# A nanobody against ThiS, substitution by substitution

The starting design is a nanobody (VHH) modelled against the thiamine biosynthesis protein ThiS, where it sits across the end of a helix, the loop that follows and the neighbouring strands.

Target: MSLIQVNGQVHALVPSLSILLTELGLEQAVVATALNGDFIPAGQREQIVLKAGDQVEILAPMQGG

Starting design: DVQLQASGGGSVQAGGSLRLSCVASQNLFNFLTVGWYRQVPGSQRERVALILGGFIIYAGSVEGRFTISRDNAKNSIYLQMNNLKPEDSAVYYCRAYLLVVYWGQGTQVTVSS

Structure prediction before any mutation:
Amino acid sequence: MSLIQVNGQVHALVPSLSILLTELGLEQAVVATALNGDFIPAGQREQIVLKAGDQVEILAPMQGG
Amino acid sequence: DVQLQASGGGSVQAGGSLRLSCVASQNLFNFLTVGWYRQVPGSQRERVALILGGFIIYAGSVEGRFTISRDNAKNSIYLQMNNLKPEDSAVYYCRAYLLVVYWGQGTQVTVSS
């Protein structure tokens, strides 16, 4: 089974960063994303093919708490 | 095999408050995201509030008026809705995601002017 990490938690590999966000419930959400330490702009997420061992970080800007 | 049961909806006058509850049949600690969506007839379900790890995302239209919270001992999430407006009228669904998406059955909120 191919795996990735999302905010430090193990996740099954999915084809793209945009599909990952859709499954998480974050499609079109105002969030920042990084792949293996590199910032990925929202407009490029569907072009980002994920592979086993990728580390995805998702951050919400300007949220209280 | 995860079941979510939403409750707490009802009818209120504009400016009023309601508190929605969603109880899970299993422990909510391990889900990547948990939250609330809403849907009016003829529209797509829209995200209202979502917990992702240590932070919370609100729809702009409800920020400052709605508060999502989680009680892990009761396997529950809540949505406190204050200063309700007629445009908040919808069926509210809880949602949880770990590997697959689970939806609650929905609870109707109706806000009268």

Numbering is sequential along each chain and follows no antibody scheme. All structures and binding outcomes here are computed, and none has been checked by experiment.

The binder's T33, Y37, R47 and R95 hydrogen-bond to the target's backbone from E23 to E27, while its Y97 bonds to target H11 and E23. CDR1 lies against target Q9, H11 and L24, and CDR2 covers G25, L26 and I58 through A60. Each variant is compared with the working design, the best so far. Substitutions always belong to the binder.

## Around the helix end

Does L50H together with V101H help or harm binding?

Prediction: It harms binding. In the starting design, L50 rests against target G25 and L26, while V101 only grazes E23. The variant has no reliable pose. A polar histidine may suit the leucine's nonpolar contact poorly, but either substitution could be responsible.

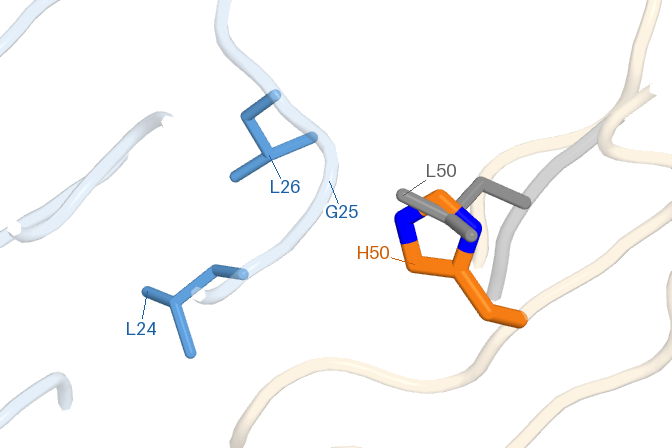
L50H near target L24, G25 and L26, with the old side chain gray, the new one orange and target residues blue. Only one of the repeated predictions is pictured each time, with dashes for its possible hydrogen bonds; some don't hold up in repeat predictions, and the text doesn't count them.

After L32F and T33V, does the binder hold the target more or less avidly?

Prediction: Less avidly, it seems. L32 lies against target Q9, H11 and L24, and T33 hydrogen-bonds to the L24 backbone. The pair cannot be placed with confidence. Valine resembles threonine but lacks its hydroxyl, which may matter, although neither change is tested alone.

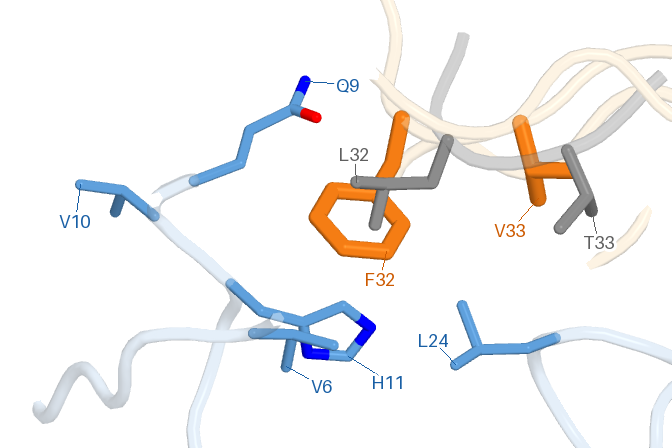
L32F and T33V beside target V6, Q9, H11 and L24.

If we introduce R95K, should we expect the binder to improve?

Prediction: No, expect a decline. R95 hydrogen-bonds to the backbone of target E23 and L24, and with lysine the pose becomes uncertain. The charge is preserved, so arginine's reach and its broad, hydrogen-donating guanidinium group probably count.

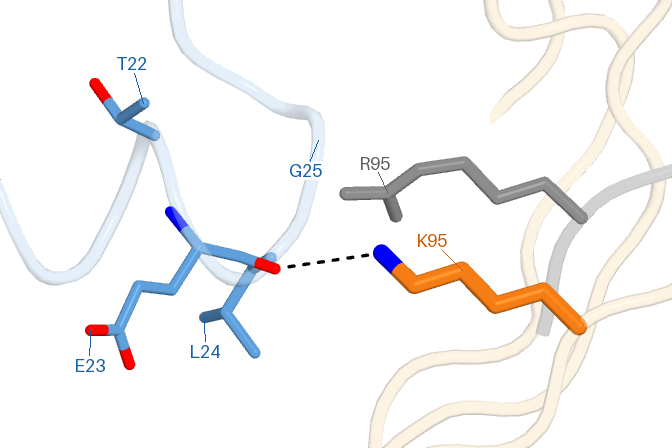
R95K beside target T22, E23, L24 and G25.

Before Y97H goes on the order sheet, does it hurt binding?

Prediction: Yes, binding suffers. Y97 hydrogen-bonds to target H11 and E23 and lies against both, as well as L24. Histidine gives no dependable pose, perhaps because it is too short to span the same partners.

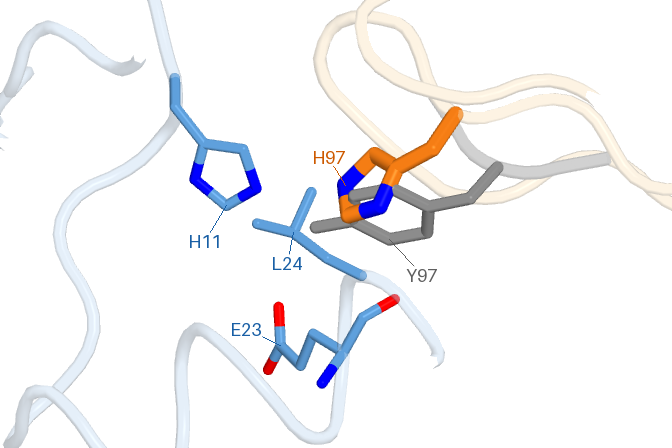
Y97H beside target H11, E23 and L24.

## CDR2 and the surface around target L26

Does L50W improve complementarity with the target?

Prediction: No, binding worsens. Leucine sits against target G25 and L26, whereas tryptophan leaves the arrangement unresolved. Both are hydrophobic, so the likely difficulty is bulk close to the target's backbone.

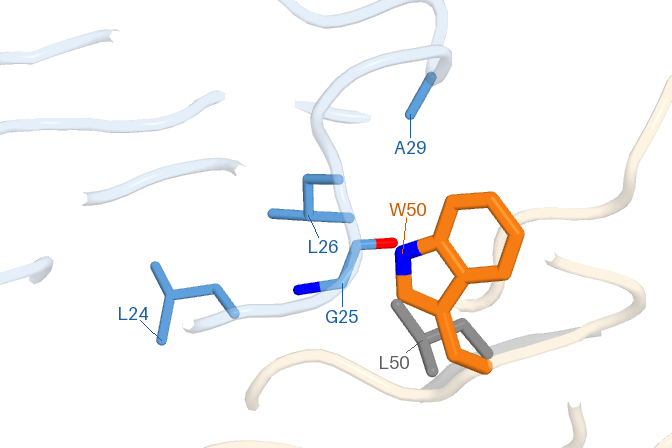
L50W near target L24, G25, L26 and A29.

Plainly, does L52T help or harm?

Prediction: It harms binding. L52 makes a nonpolar contact with target I58, and the threonine variant has no trustworthy pose. A shorter, more polar side chain probably covers this patch poorly.

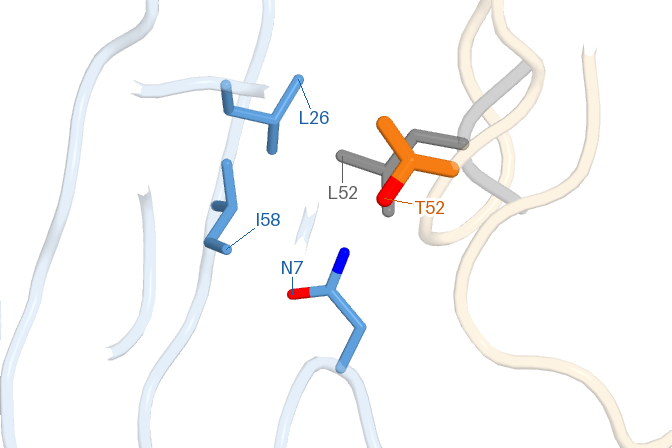
L52T near target N7, L26 and I58.

With L52F and L99G, is the target bound more or less avidly?

Prediction: More avidly, it seems. F52 keeps the contact with target I58 and adds L26, suggesting that the ring fills space leucine leaves open. Position 99 stays at the fringe. The gain comes despite losing the bond from binder Y37 to target G25 and the contact of binder I57 with target A60. This comparison cannot divide the credit, and both substitutions enter the working design.

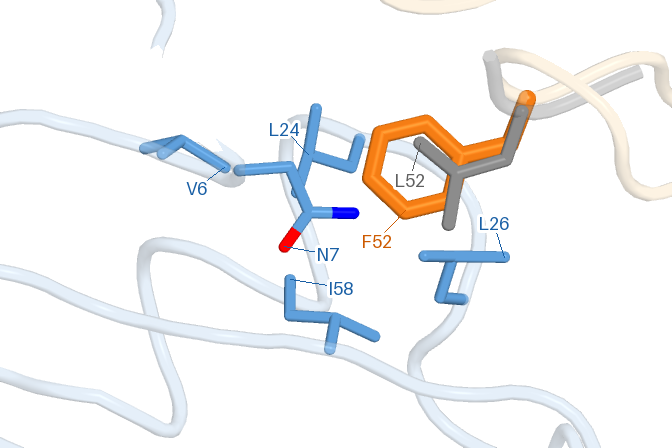
L52F among target V6, N7, L24, L26 and I58.

## CDR1 and its partners across the interface

Should we expect improvement from L32T with R95N?

Prediction: No, expect a steep decline. No convincing pose remains. Both replacements are shorter, so they plausibly give up L32's cover of target Q9, H11 and L24 and R95's backbone hydrogen bonds. Their separate costs are unknown.

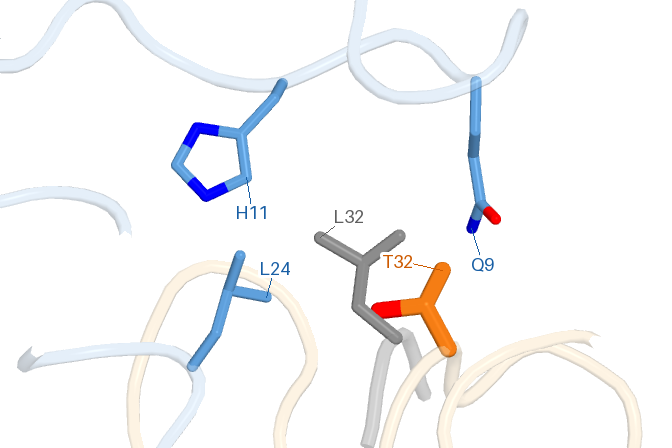
L32T near target Q9, H11 and L24, with the variant laid onto the earlier design's pose.

Would ordering L28I hurt binding?

Prediction: No, it is essentially neutral. Neither leucine nor isoleucine makes steady contact with the target here. Binder F55 picks up target V31 without evident benefit, and the working design keeps L28.

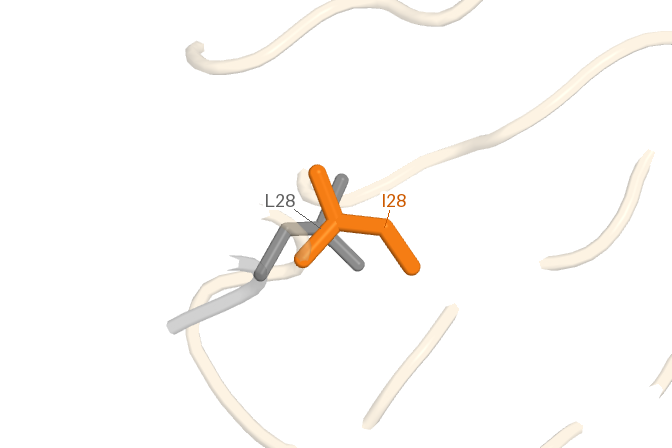
L28I, with no target residue close enough to be drawn.

Do L32F and I57V improve the fit?

Prediction: Yes, binding improves. F32 retains target Q9, H11 and L24 and also reaches V6. V57 settles against target A29, which I57 only brushes. Elsewhere, binder F55 gains target V31 and binder L50 loses target L26. Both substitutions are carried forward, with neither isolated. The earlier decline with L32F may therefore reflect T33V, though the background also differs.

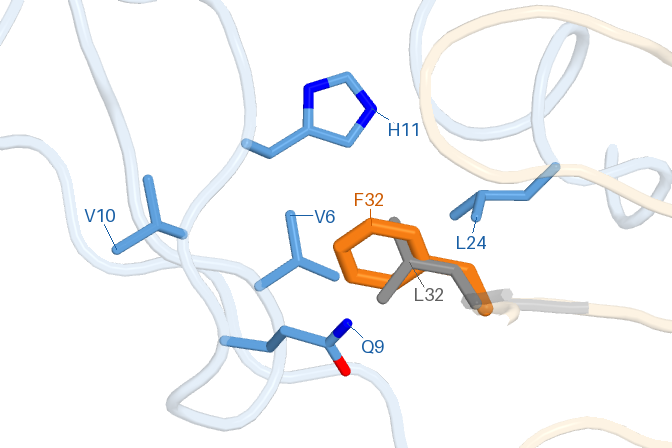
L32F beside target V6, Q9, V10, H11 and L24.

Is N30S a help or a harm?

Prediction: A large harm. N30 makes only glancing contact with target Q9, yet the serine variant has no reliable pose. The contacts do not explain this; asparagine may help shape CDR1.

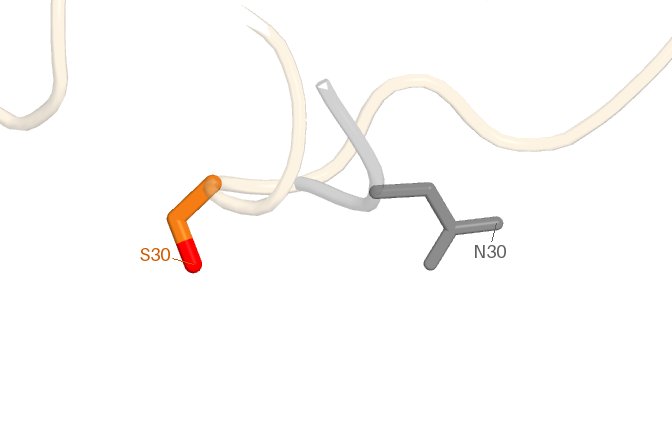
N30S laid onto the earlier design's pose, with no target residue close enough to be drawn.

After T33S and F52Y, does the binder hold on more or less avidly?

Prediction: Far less avidly, it seems. S33 keeps the backbone bond to target L24 but loses threonine's packing there. Y52 lies against target L24 and L26, leaving N7 and I58. Binder F32 also loses target V6, and R95 its bond to L24, while R47 and L50 gain contacts with target E27 and L26, respectively. The missing methyl, the added hydroxyl or both may unsettle the nonpolar fit.

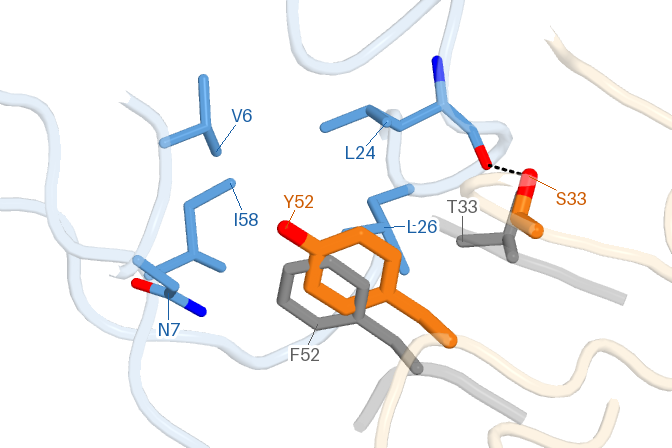
F52Y and T33S near target V6, N7, L24, L26 and I58.

If we restore leucine with F52L, should the binder improve?

Prediction: No, expect a decline. F52 touches target N7, L26 and I58, but leucine keeps only I58, and binder V57 loses target A29. This lone change supports phenylalanine's value, probably through fuller coverage of the patch.

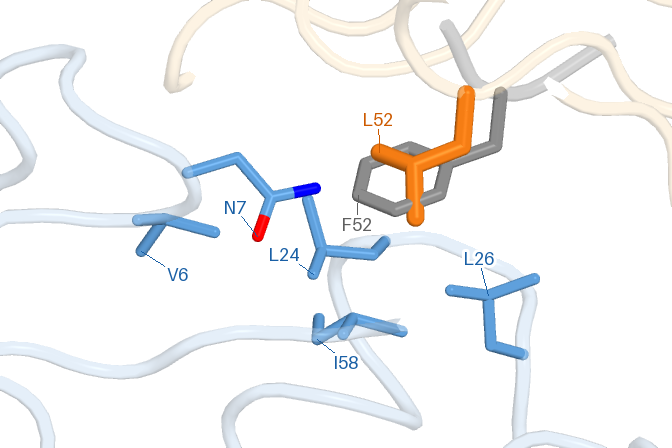
F52L among target V6, N7, L24, L26 and I58.

Before we order F32R with T33L, do they hurt binding?

Prediction: Yes, binding suffers badly. The pose is no longer credible. Arginine brings charge where F32 covers target V6 and L24, and leucine lacks the hydroxyl that T33 can offer the L24 backbone. Either could be costly.

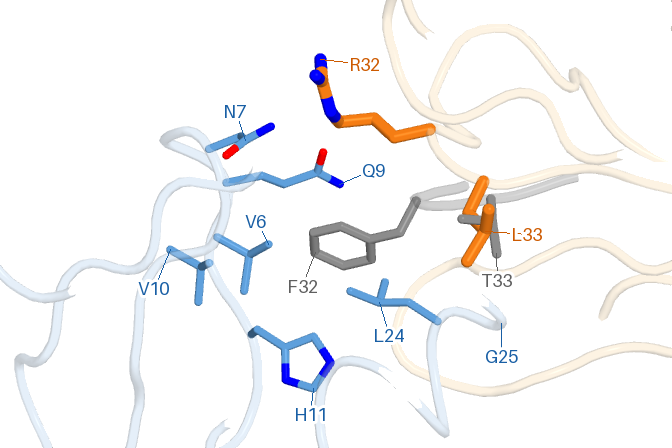
F32R and T33L near target V6, Q9, H11 and L24, with the variant laid onto the earlier design's pose.

## The flanks near target A60 and Q9

Does F55L improve complementarity?

Prediction: Yes, binding improves. F55 lies against target V31, L59 and A60, whereas leucine keeps only A60. The reduced contact does not explain the gain, though a smaller side chain may let the rest of CDR2 seat more comfortably. L55 joins the working design.

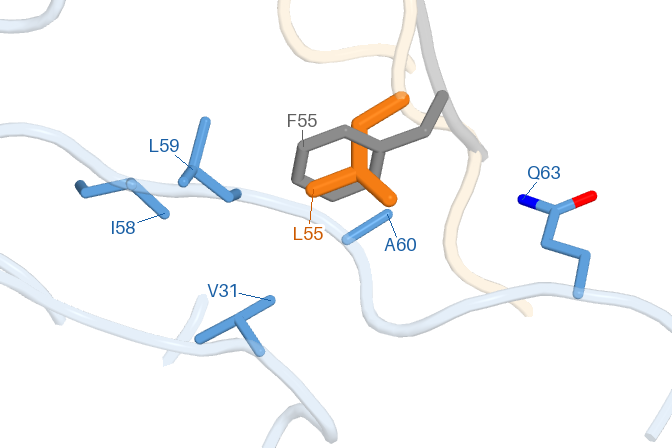
F55L near target V31, I58, L59 and A60.

Does L98R help or harm binding?

Prediction: It harms binding greatly. L98 hardly meets target Q9, yet arginine leaves no dependable pose. That faint contact cannot account for the result; leucine may instead support the binder's own loops.

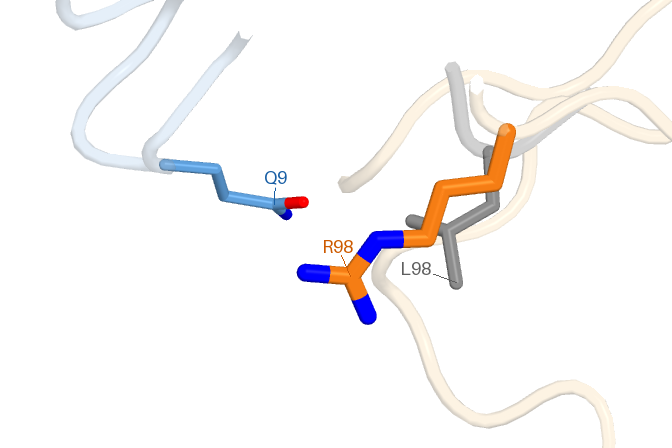
L98R near target Q9.

With L55W and Y97R, is binding more or less avid?

Prediction: Much less avid, it seems. The variant cannot be placed reliably. Tryptophan may crowd the spot where L55 meets target A60, and arginine may fail to reproduce Y97's ring packing and its bonds to target H11 and E23. The two effects cannot be separated.

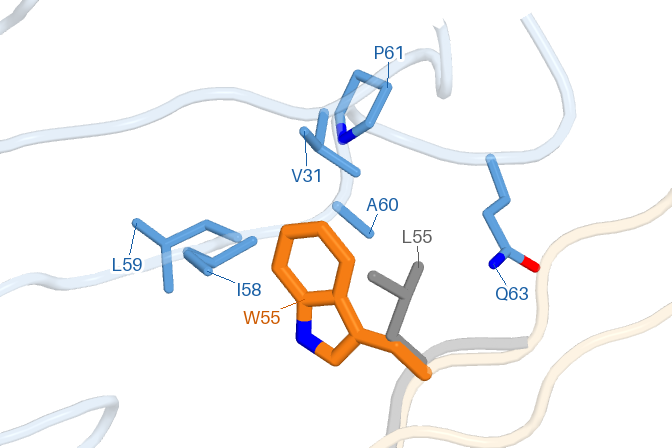
L55W near target V31, I58, L59 and A60, with the variant laid onto the earlier design's pose.

Should we expect F32L with F52L to improve the binder?

Prediction: No, expect a steep decline. L32 loses target V6, and L52 loses V6, N7 and L26. Binder N30's backbone bond to target Q9 and V57's contact with A29 also disappear. New contacts from binder Y37, L50 and L55 do not compensate, suggesting that the rings together fill this surface better.

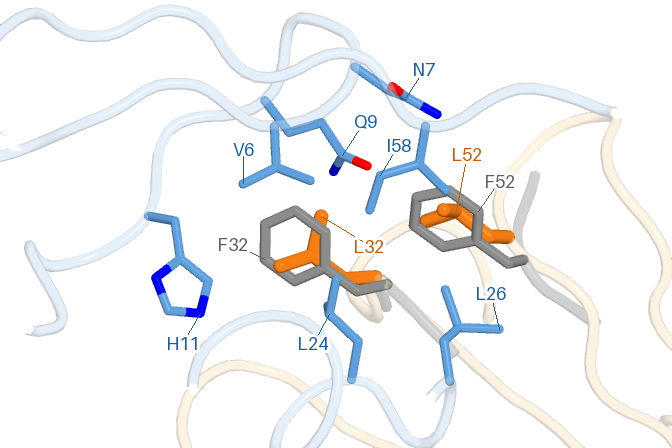
F32L and F52L around target V6, N7, Q9, H11, L24, L26 and I58.

## What ThiS wants from a binder

The best design carries L32F, L52F, F55L, I57V and L99G. It has a confidently modelled interface and is predicted to bind far better than the starting design.

Final design: DVQLQASGGGSVQAGGSLRLSCVASQNLFNFFTVGWYRQVPGSQRERVALIFGGLIVYAGSVEGRFTISRDNAKNSIYLQMNNLKPEDSAVYYCRAYLGVVYWGQGTQVTVSS

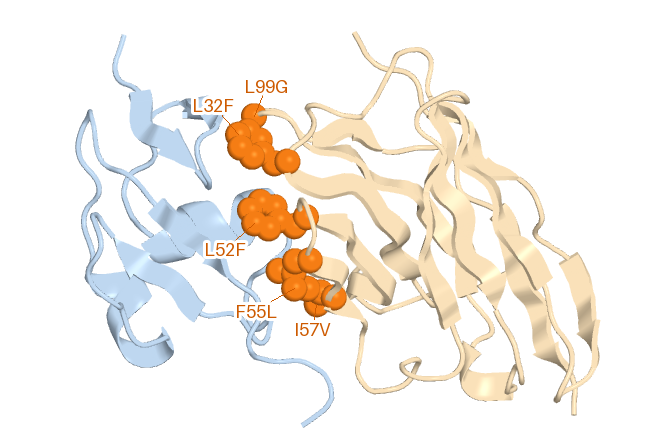
The final complex, with the target pale blue, the binder pale orange and side chains that differ from the start as orange spheres.

The predictions favor phenylalanines at binder positions 32 and 52, which meet at target V6 and between them cover L24, L26 and I58. Around them, they favor moderate nonpolar side chains: L50 against target G25, L55 against A60 and V57 against A29. V57 and G99 are supported only alongside other changes.

The favored polar contacts center on the target's exposed backbone from E23 to E27, met by binder T33, R95 and the unvaried R47. Binder Y97 adds a ring and hydrogen bonds at target H11 and E23.

The predictions argue against tryptophan at binder position 50, smaller side chains at 52, and even the mild-looking R95K and Y97H. Every pair that alters T33 also fares worse. Binder N30 and L98 are best kept, since lightly touching residues can still matter greatly to predicted binding.